Student: The target is the energy transducer TonB from an unclassified Hymenobacter.

Target sequence: MLQRYDYDKQKLLYFRPGPDITCHAEVSPGKWSYVHPDQPPLFVGGDATLSQYTTQLNYPQAAISRNIQGKVVVGFLIDTLGHTSNHHLVQRIGGGCDEEALRVAQLVPNQWIPARVGHRAVPVEYELPLNFRLAQP

Starting binder: SMSKKEIKKTLKKLEKFVDKLIKKGDYGEEDVYFALQILMGIVVDKNLTKKDKKQIKKILKKIEKLVKKGKKIKDYKKDWFNDIIRVLEKQL

The two are predicted to dock like this:
């Protein structure tokens, strides 16, 4: 892994936040809007590290028995210090999956780089999808 | 995940790289980001030892100097890099 970035600085730039990311951010007290932040919220270690937590779902037996599958979406606030709070369900599928998704989302460590617009750190709403898929024969 | 040997080797090479930048004084945002991205990947590794953590703290202090003295770094990017440093320090 490290040997590749020593010879090709361009690969490290793939991790660089892109200008196309739109965030729902508190741009002034009490005022929320969708913006392209100069620094989007980033999880330390990137998407690969984040997925190590979101793939550790305990599939509820009730959901297995009823063949319930799909995406649960958990929303939460990432504040100006990168701390998360206000975890809530945005999209549900039932069968106990929603509660498990909420549990797993809250296990994600407080390892976020806060979002910034210019010099100002801004709180953002983040939506984390958790997929429930049963093995196919 | 990196082996313990790979982590130690990576941190040694990274410190030499940062030391060279400090000595030359000719560096930009890409050099600082390069160093920080390496640390962002390592700091979450399960094989990270207490000795490695101390070395990372040492390297982060050096990178903080690079950010502060960086003539080719835009001021708002300095805030961005300082956020990364602060969050990485909290992981240690």
């Amino acid at each position: 892994m490290l040997q590749r970035y020593d010879y090709d600085k361009q690969k490290l730039l793939y991790f660089r936040p892109g200008p196309d990311i739109t965030c729902h951010a508190e741009v002034s007290p009490g005022k929320w809007s969708y913006v392209h932040p100069d620094q989007p919220p980033l999880f330390v270690g990137g998407d690969a590290t984040l997925s190590q937590y979101t793939t550790q779902l305990n599939y509820p037996q009730a959901a297995i028995s009823r063949n319930i599958q799909g995406k649960v979406v958990v929303g939460f606030l990432i504040d100006t210090l990168g701390h998360t709070s206000n975890h809530h369900l945005v999209q549900r599928i039932g069968g106990g999956c929603d509660e498990e998704a909420l549990r797993v989302a809250q296990l994600v460590p407080n390892q976020w780089i806060p979002a910034r617009v210019g010099h100002r750190a801004v709180p953002v709403e983040y939506e984390l999808p958790l997929n429930f898929r049963l093995a196919q024969p | 995940s990196m082996s313990k040997k790979e982590i130690k080797k990576t941190l040694k090479k990274l410190e030499k790289f940062v030391d060279k930048l400090i000595k030359k004084g000719d560096y930009g945002e890409e050099d600082v980001y390069f160093a920080l991205q390496i640390l962002m990947g390592i700091v979450v590794d399960k094989n990270l030892t207490k000795k490695d953590k101390k070395q990372i703290k040492k390297i982060l202090k050096k990178i903080e100097k690079l950010v502060k003295k960086g003539k080719k770094i835009k001021d708002y990017k300095k805030d961005w890099f300082n956020d990364i440093i602060r969050v990485l320090e909290k992981q240690l």

Tutor: All structures and outcomes here are computed, and none has been checked by experiment.

Student: What do F34K and D83M do to the starting binder?

Tutor: Together they are predicted to be damaging. Helix 2 loses an aromatic ring and helix 4 an acid, but neither version docks convincingly, so contacts cannot explain why. The starting binder remains the parent.

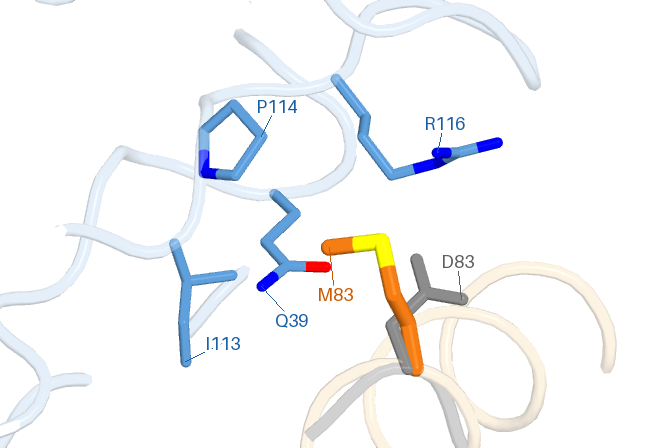
D83M near target Q39, I113, P114 and R116, with the old binder overlaid on the new pose; close-ups show old side chains gray, new ones orange and target residues blue. The close-ups each come from a single predicted structure, whose polar contacts are dashed; the description keeps to bonds found in a majority of the models.

Student: What about M40L and V43S in helix 2?

Tutor: They are predicted to be tolerated, with no real change. The binder still has no reliable placement, so this says little about either position. Neither is kept.

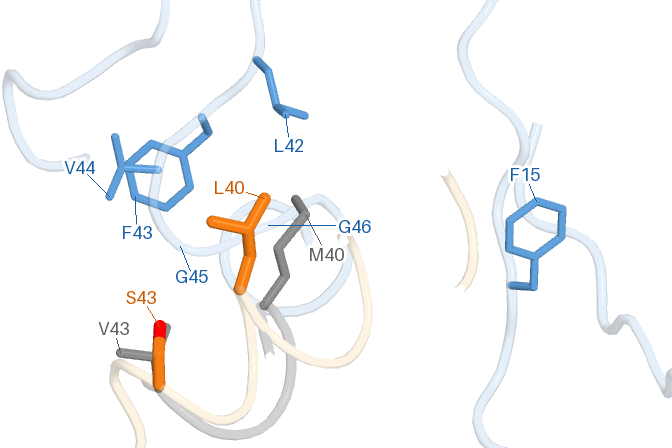
M40L and V43S with target F15, L42 and F43 to G46.

Student: And F17Y with I84W?

Tutor: This pair is predicted to be advantageous, and a credible complex appears. W84, in helix 4, hydrogen-bonds to target Q39 and rests against target L42 and I113, while Y17, in helix 1, makes no lasting contact. Tryptophan's broad ring and NH plausibly suit this partly greasy, partly polar patch, though the mutations are not separated. This becomes the parent.

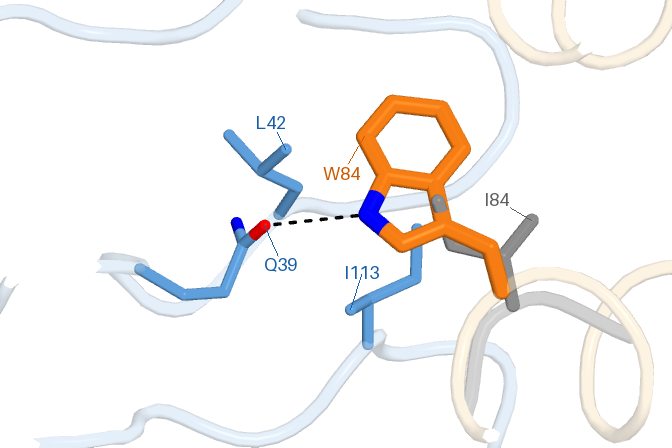
I84W with target Q39, L42 and I113.

Student: How do D31P and Q37E fare?

Tutor: They are predicted to be tolerated, about level with the parent, which stays. Position 31 makes no consistent contact either way. Q37 touches target Y14 and hydrogen-bonds to the backbone of target F15, whereas E37 only leans on F15. As the binder shifts, its D79 reaches target R116 and its L88 leaves target V44.

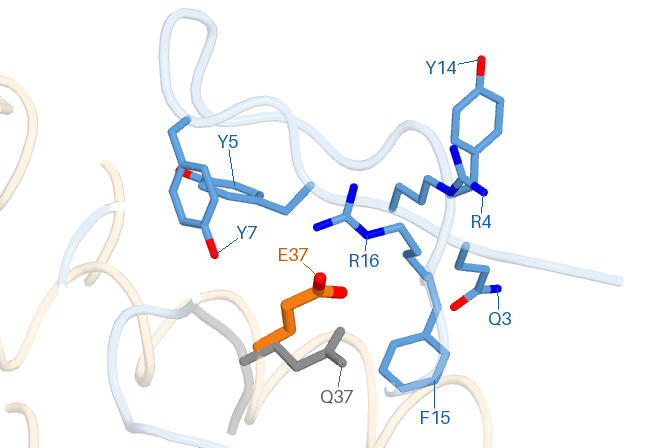
Q37E with target residues including Y14, F15 and R16.

Student: What happens with E30L and W84F?

Tutor: The prediction is damaging, and the docking becomes uncertain. E30 has no stable partner in the parent, so suspicion falls on position 84, where phenylalanine cannot hydrogen-bond to target Q39. E30L may still contribute. Both are dropped.

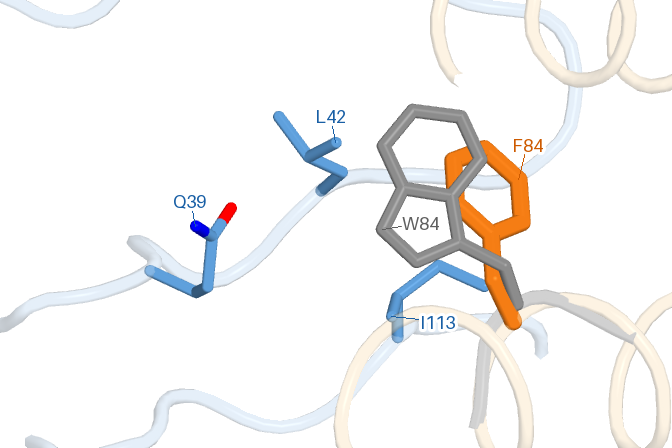
W84F with target Q39, L42 and I113.

Student: And D83L alone?

Tutor: It is predicted to be severely damaging. The parent's D83 lies against target P114 and forms a salt bridge with target R116. Leucine is similar in size but uncharged, and the model no longer settles on a placement, suggesting that the charge pair matters.

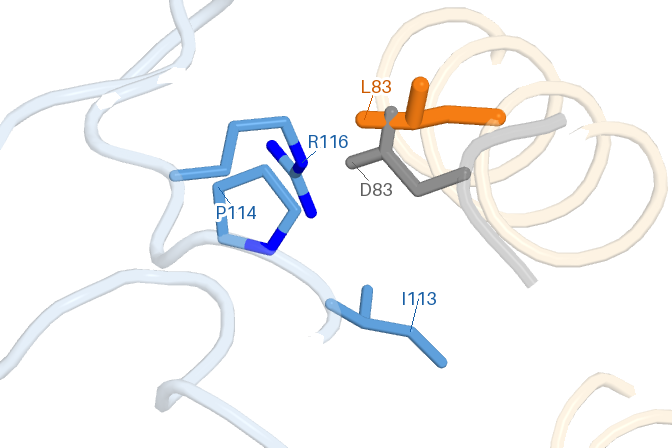
D83L with target I113, P114 and R116.

Student: What about E30D with D83Y?

Tutor: Strongly damaging, by prediction, with no dependable complex. E30D shortens an acid that lacks a regular contact. The likelier cause is D83Y, which puts a bulky, neutral ring in place of the partner for target R116.

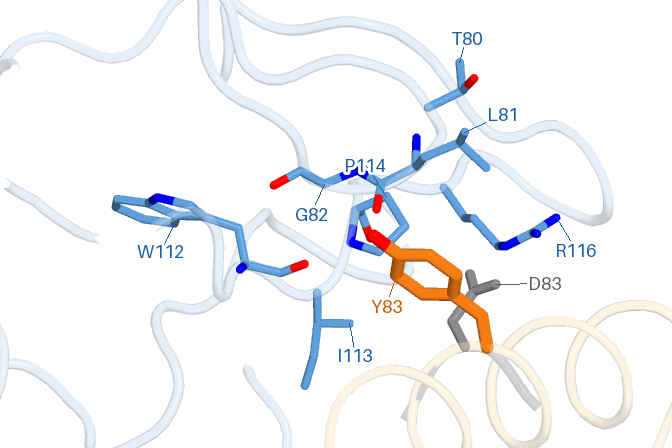
D83Y overlaid on the earlier design's pose, with target residues including L81, P114 and R116.

Student: How does D83F do?

Tutor: It too is predicted to be highly damaging, leaving the binder's placement unresolved. A ring could in principle stack on target P114 or R116, but that apparently cannot replace the salt bridge.

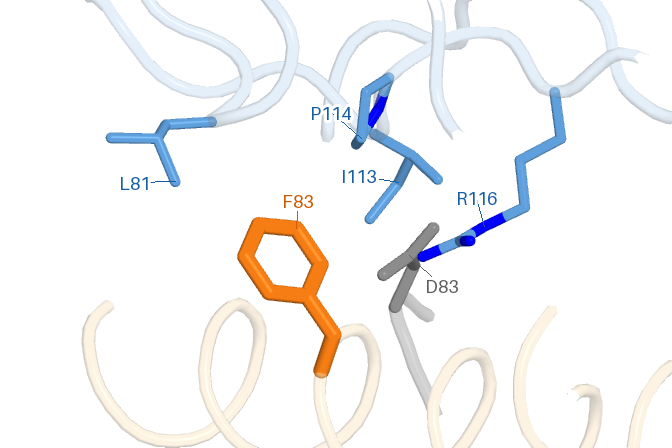
D83F with target L81, I113, P114 and R116.

Student: And V43S by itself?

Tutor: The predicted effect is very damaging. The binder's V43 only grazes target V44, yet with serine the docking is no longer trustworthy. So light a contact hardly explains this; perhaps valine also supports the binder's own fold. Its earlier tolerance came in a design with no defined interface to lose.

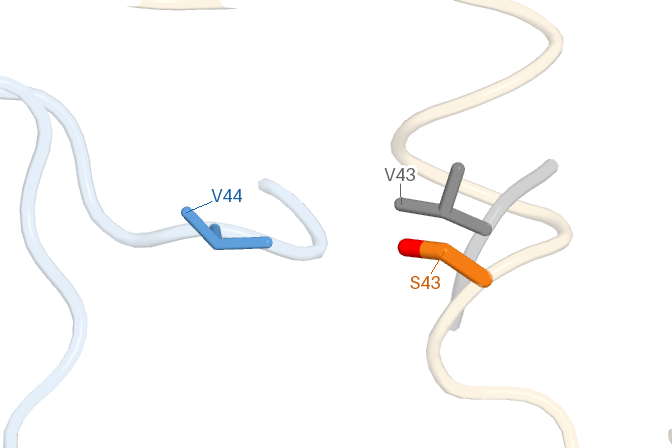
V43S with target V44.

Student: What do Q37D and D83E give?

Tutor: A design predicted to be badly damaged, with no clear binding arrangement. The shorter D37 may miss Q37's contacts with target Y14 and F15. E83 keeps the charge but adds a carbon, possibly misaligning it with target R116. Either could be responsible, so the parent keeps Q37 and D83.

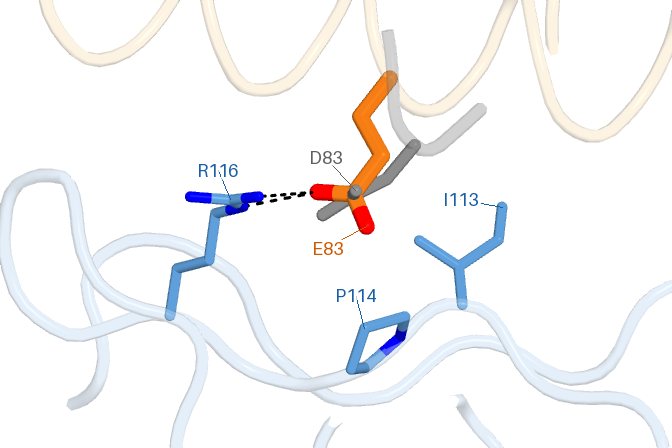
D83E with target I113, P114 and R116.

Student: What about W80H, in helix 4?

Tutor: It is predicted to be strongly advantageous. Both rings nestle against target D38, Q39 and R116 and hydrogen-bond to the backbone of target G118, so the contacts alone do not explain the gain. The smaller, more polar histidine may suit these charged and polar neighbours better. This is the new parent.

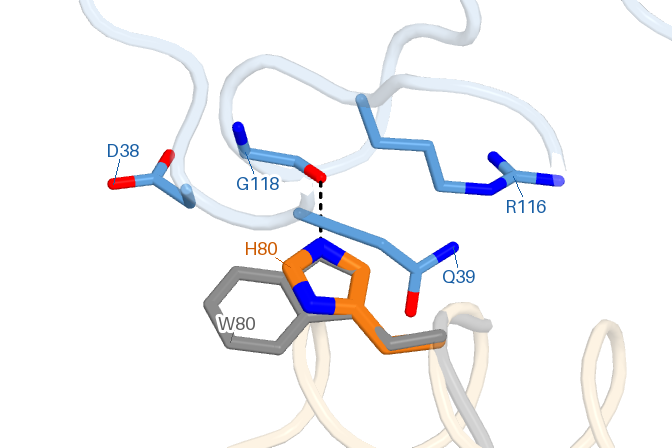
W80H with target D38, Q39, R116 and G118.

Student: And Q37E together with K90E?

Tutor: These are predicted to be advantageous, and both are carried forward. E37 trades glutamine's contacts with target F15, including the backbone hydrogen bond, for a salt bridge with target R16. In helix 4, K90 hydrogen-bonds to target H83, while E90 has no regular partner. The new charge pair may help, but Q37E brought no gain alongside D31P in an earlier parent, so credit stays shared.

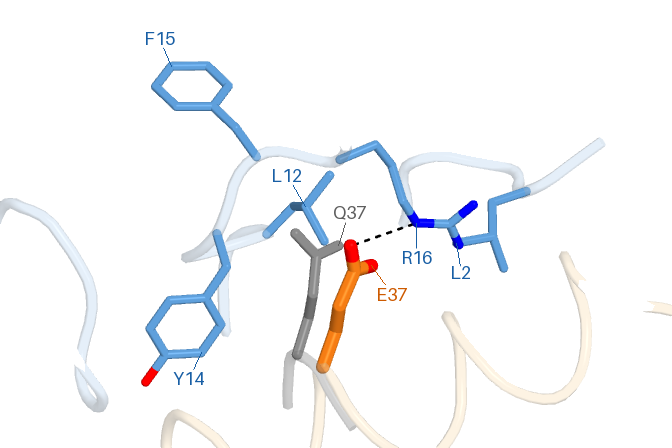
Q37E with target L2, L12, Y14, F15 and R16.

Student: What does Y76F do?

Tutor: It is predicted to be tolerated, making little difference. Either ring in helix 4 sits against target D38, G118 and H119, so the hydroxyl seems dispensable. Elsewhere, the binder's E30 meets target Y14, while its Y33 and E37 lose target R16, suggesting that this salt bridge is not essential. The parent keeps Y76.

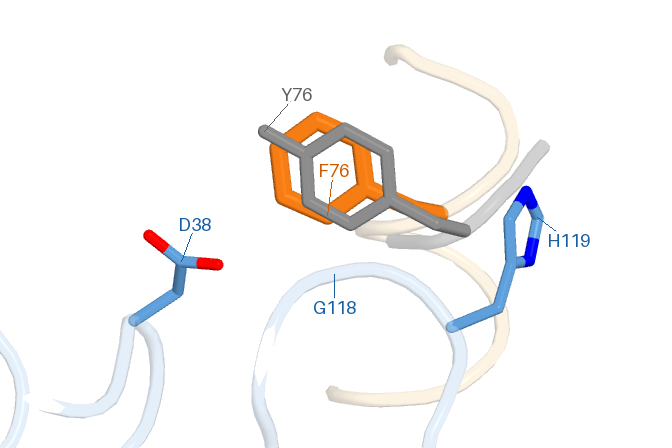
Y76F with target D38, G118 and H119.

Student: How about G41E with W84I?

Tutor: That combination is predicted to be damaging. E41, in helix 2, just brushes target Y7, where glycine had no steady contact. I84 retains target I113 but loses L42 and the hydrogen bond to Q39. The binder shifts, gaining contacts with target Q39, N110 and Q111 through other residues while losing some with R16 and D38. This fits a preference for tryptophan, although G41E clouds the comparison. Neither is kept.

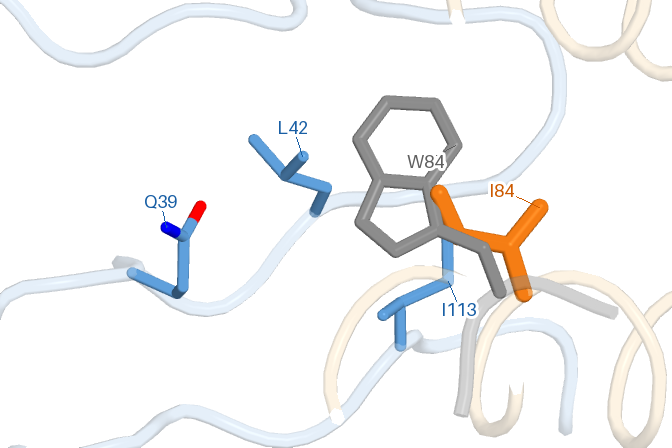
W84I with target Q39, L42 and I113.

Student: And G41E with Y76D?

Tutor: Predictions mark this as heavily damaging. E41 skims target F15, and D76 keeps only target H119, losing D38 and G118. In the shifted complex, the binder's H80 loses target D38 and R116, and its D79 loses a hydrogen bond to H119, despite new contacts with target Q39 and V44. An acid may be repelled by target D38, though G41E could share the blame. The parent stands.

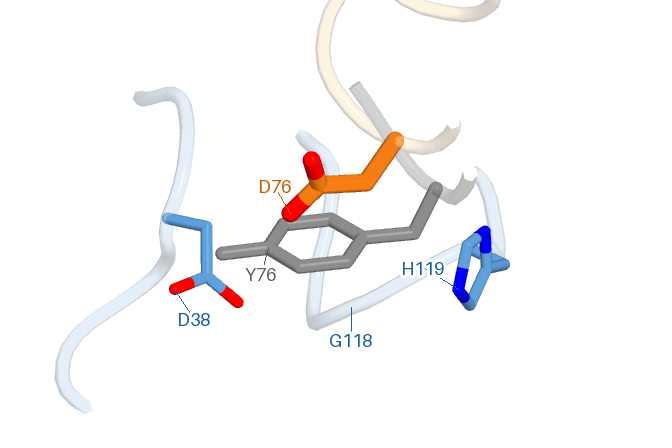
Y76D with target D38, G118 and H119.

Student: What about V87E?

Tutor: It is predicted to be severely damaging. V87, in helix 4, tucks against target W112 and I113, and with glutamate no convincing complex forms. Burying a charge against that nonpolar patch is probably too costly.

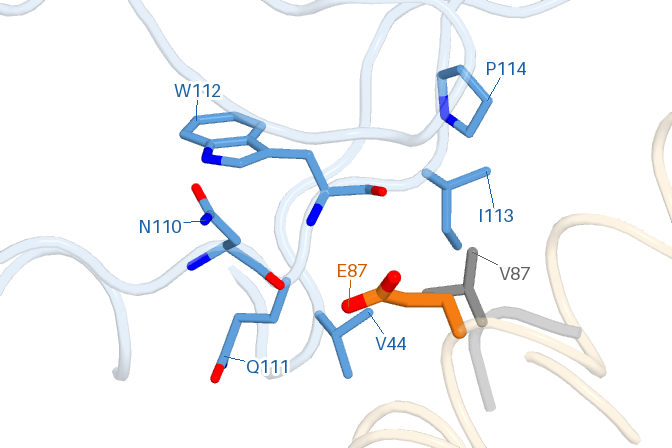
V87E with target V44 and N110 to P114.

Student: Which design is best overall?

Tutor: The one carrying F17Y, Q37E, W80H, I84W and K90E. It is predicted to be far better than the start, with a confidently modelled interface.

Final binder: SMSKKEIKKTLKKLEKYVDKLIKKGDYGEEDVYFALEILMGIVVDKNLTKKDKKQIKKILKKIEKLVKKGKKIKDYKKDHFNDWIRVLEEQL

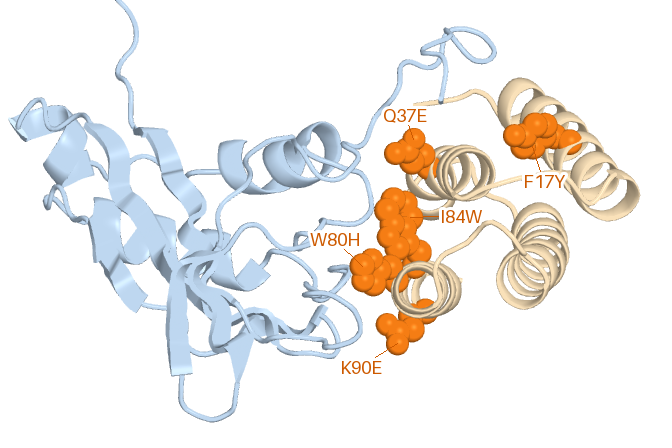
The final complex, with the target pale blue, the binder pale orange and side chains that differ from the start as orange spheres.

Student: So what does this target want from a binder?

Tutor: The predictions favor an interface carried mainly by helix 4 against the target's loops. They favor an aromatic ring at 76 beside target G118 and H119, histidine over tryptophan at 80 near target D38 and Q39, and aspartate at 83 for target R116. Tryptophan at 84 appears to suit target Q39, L42 and I113, and nonpolar valine at 87 suits target W112 and I113.

Helix 2 adds support, with M40 and V44 against the target's V44 region and acids at 30 and 37 facing target R16, though the case for those charges is weaker.

The predictions argue against hydrophobic residues at 83, serine at 43 and an acid at 87. Less certainly, since these come in pairs, they disfavor acids at 41 or 76, glutamate at 83, and phenylalanine or isoleucine at 84.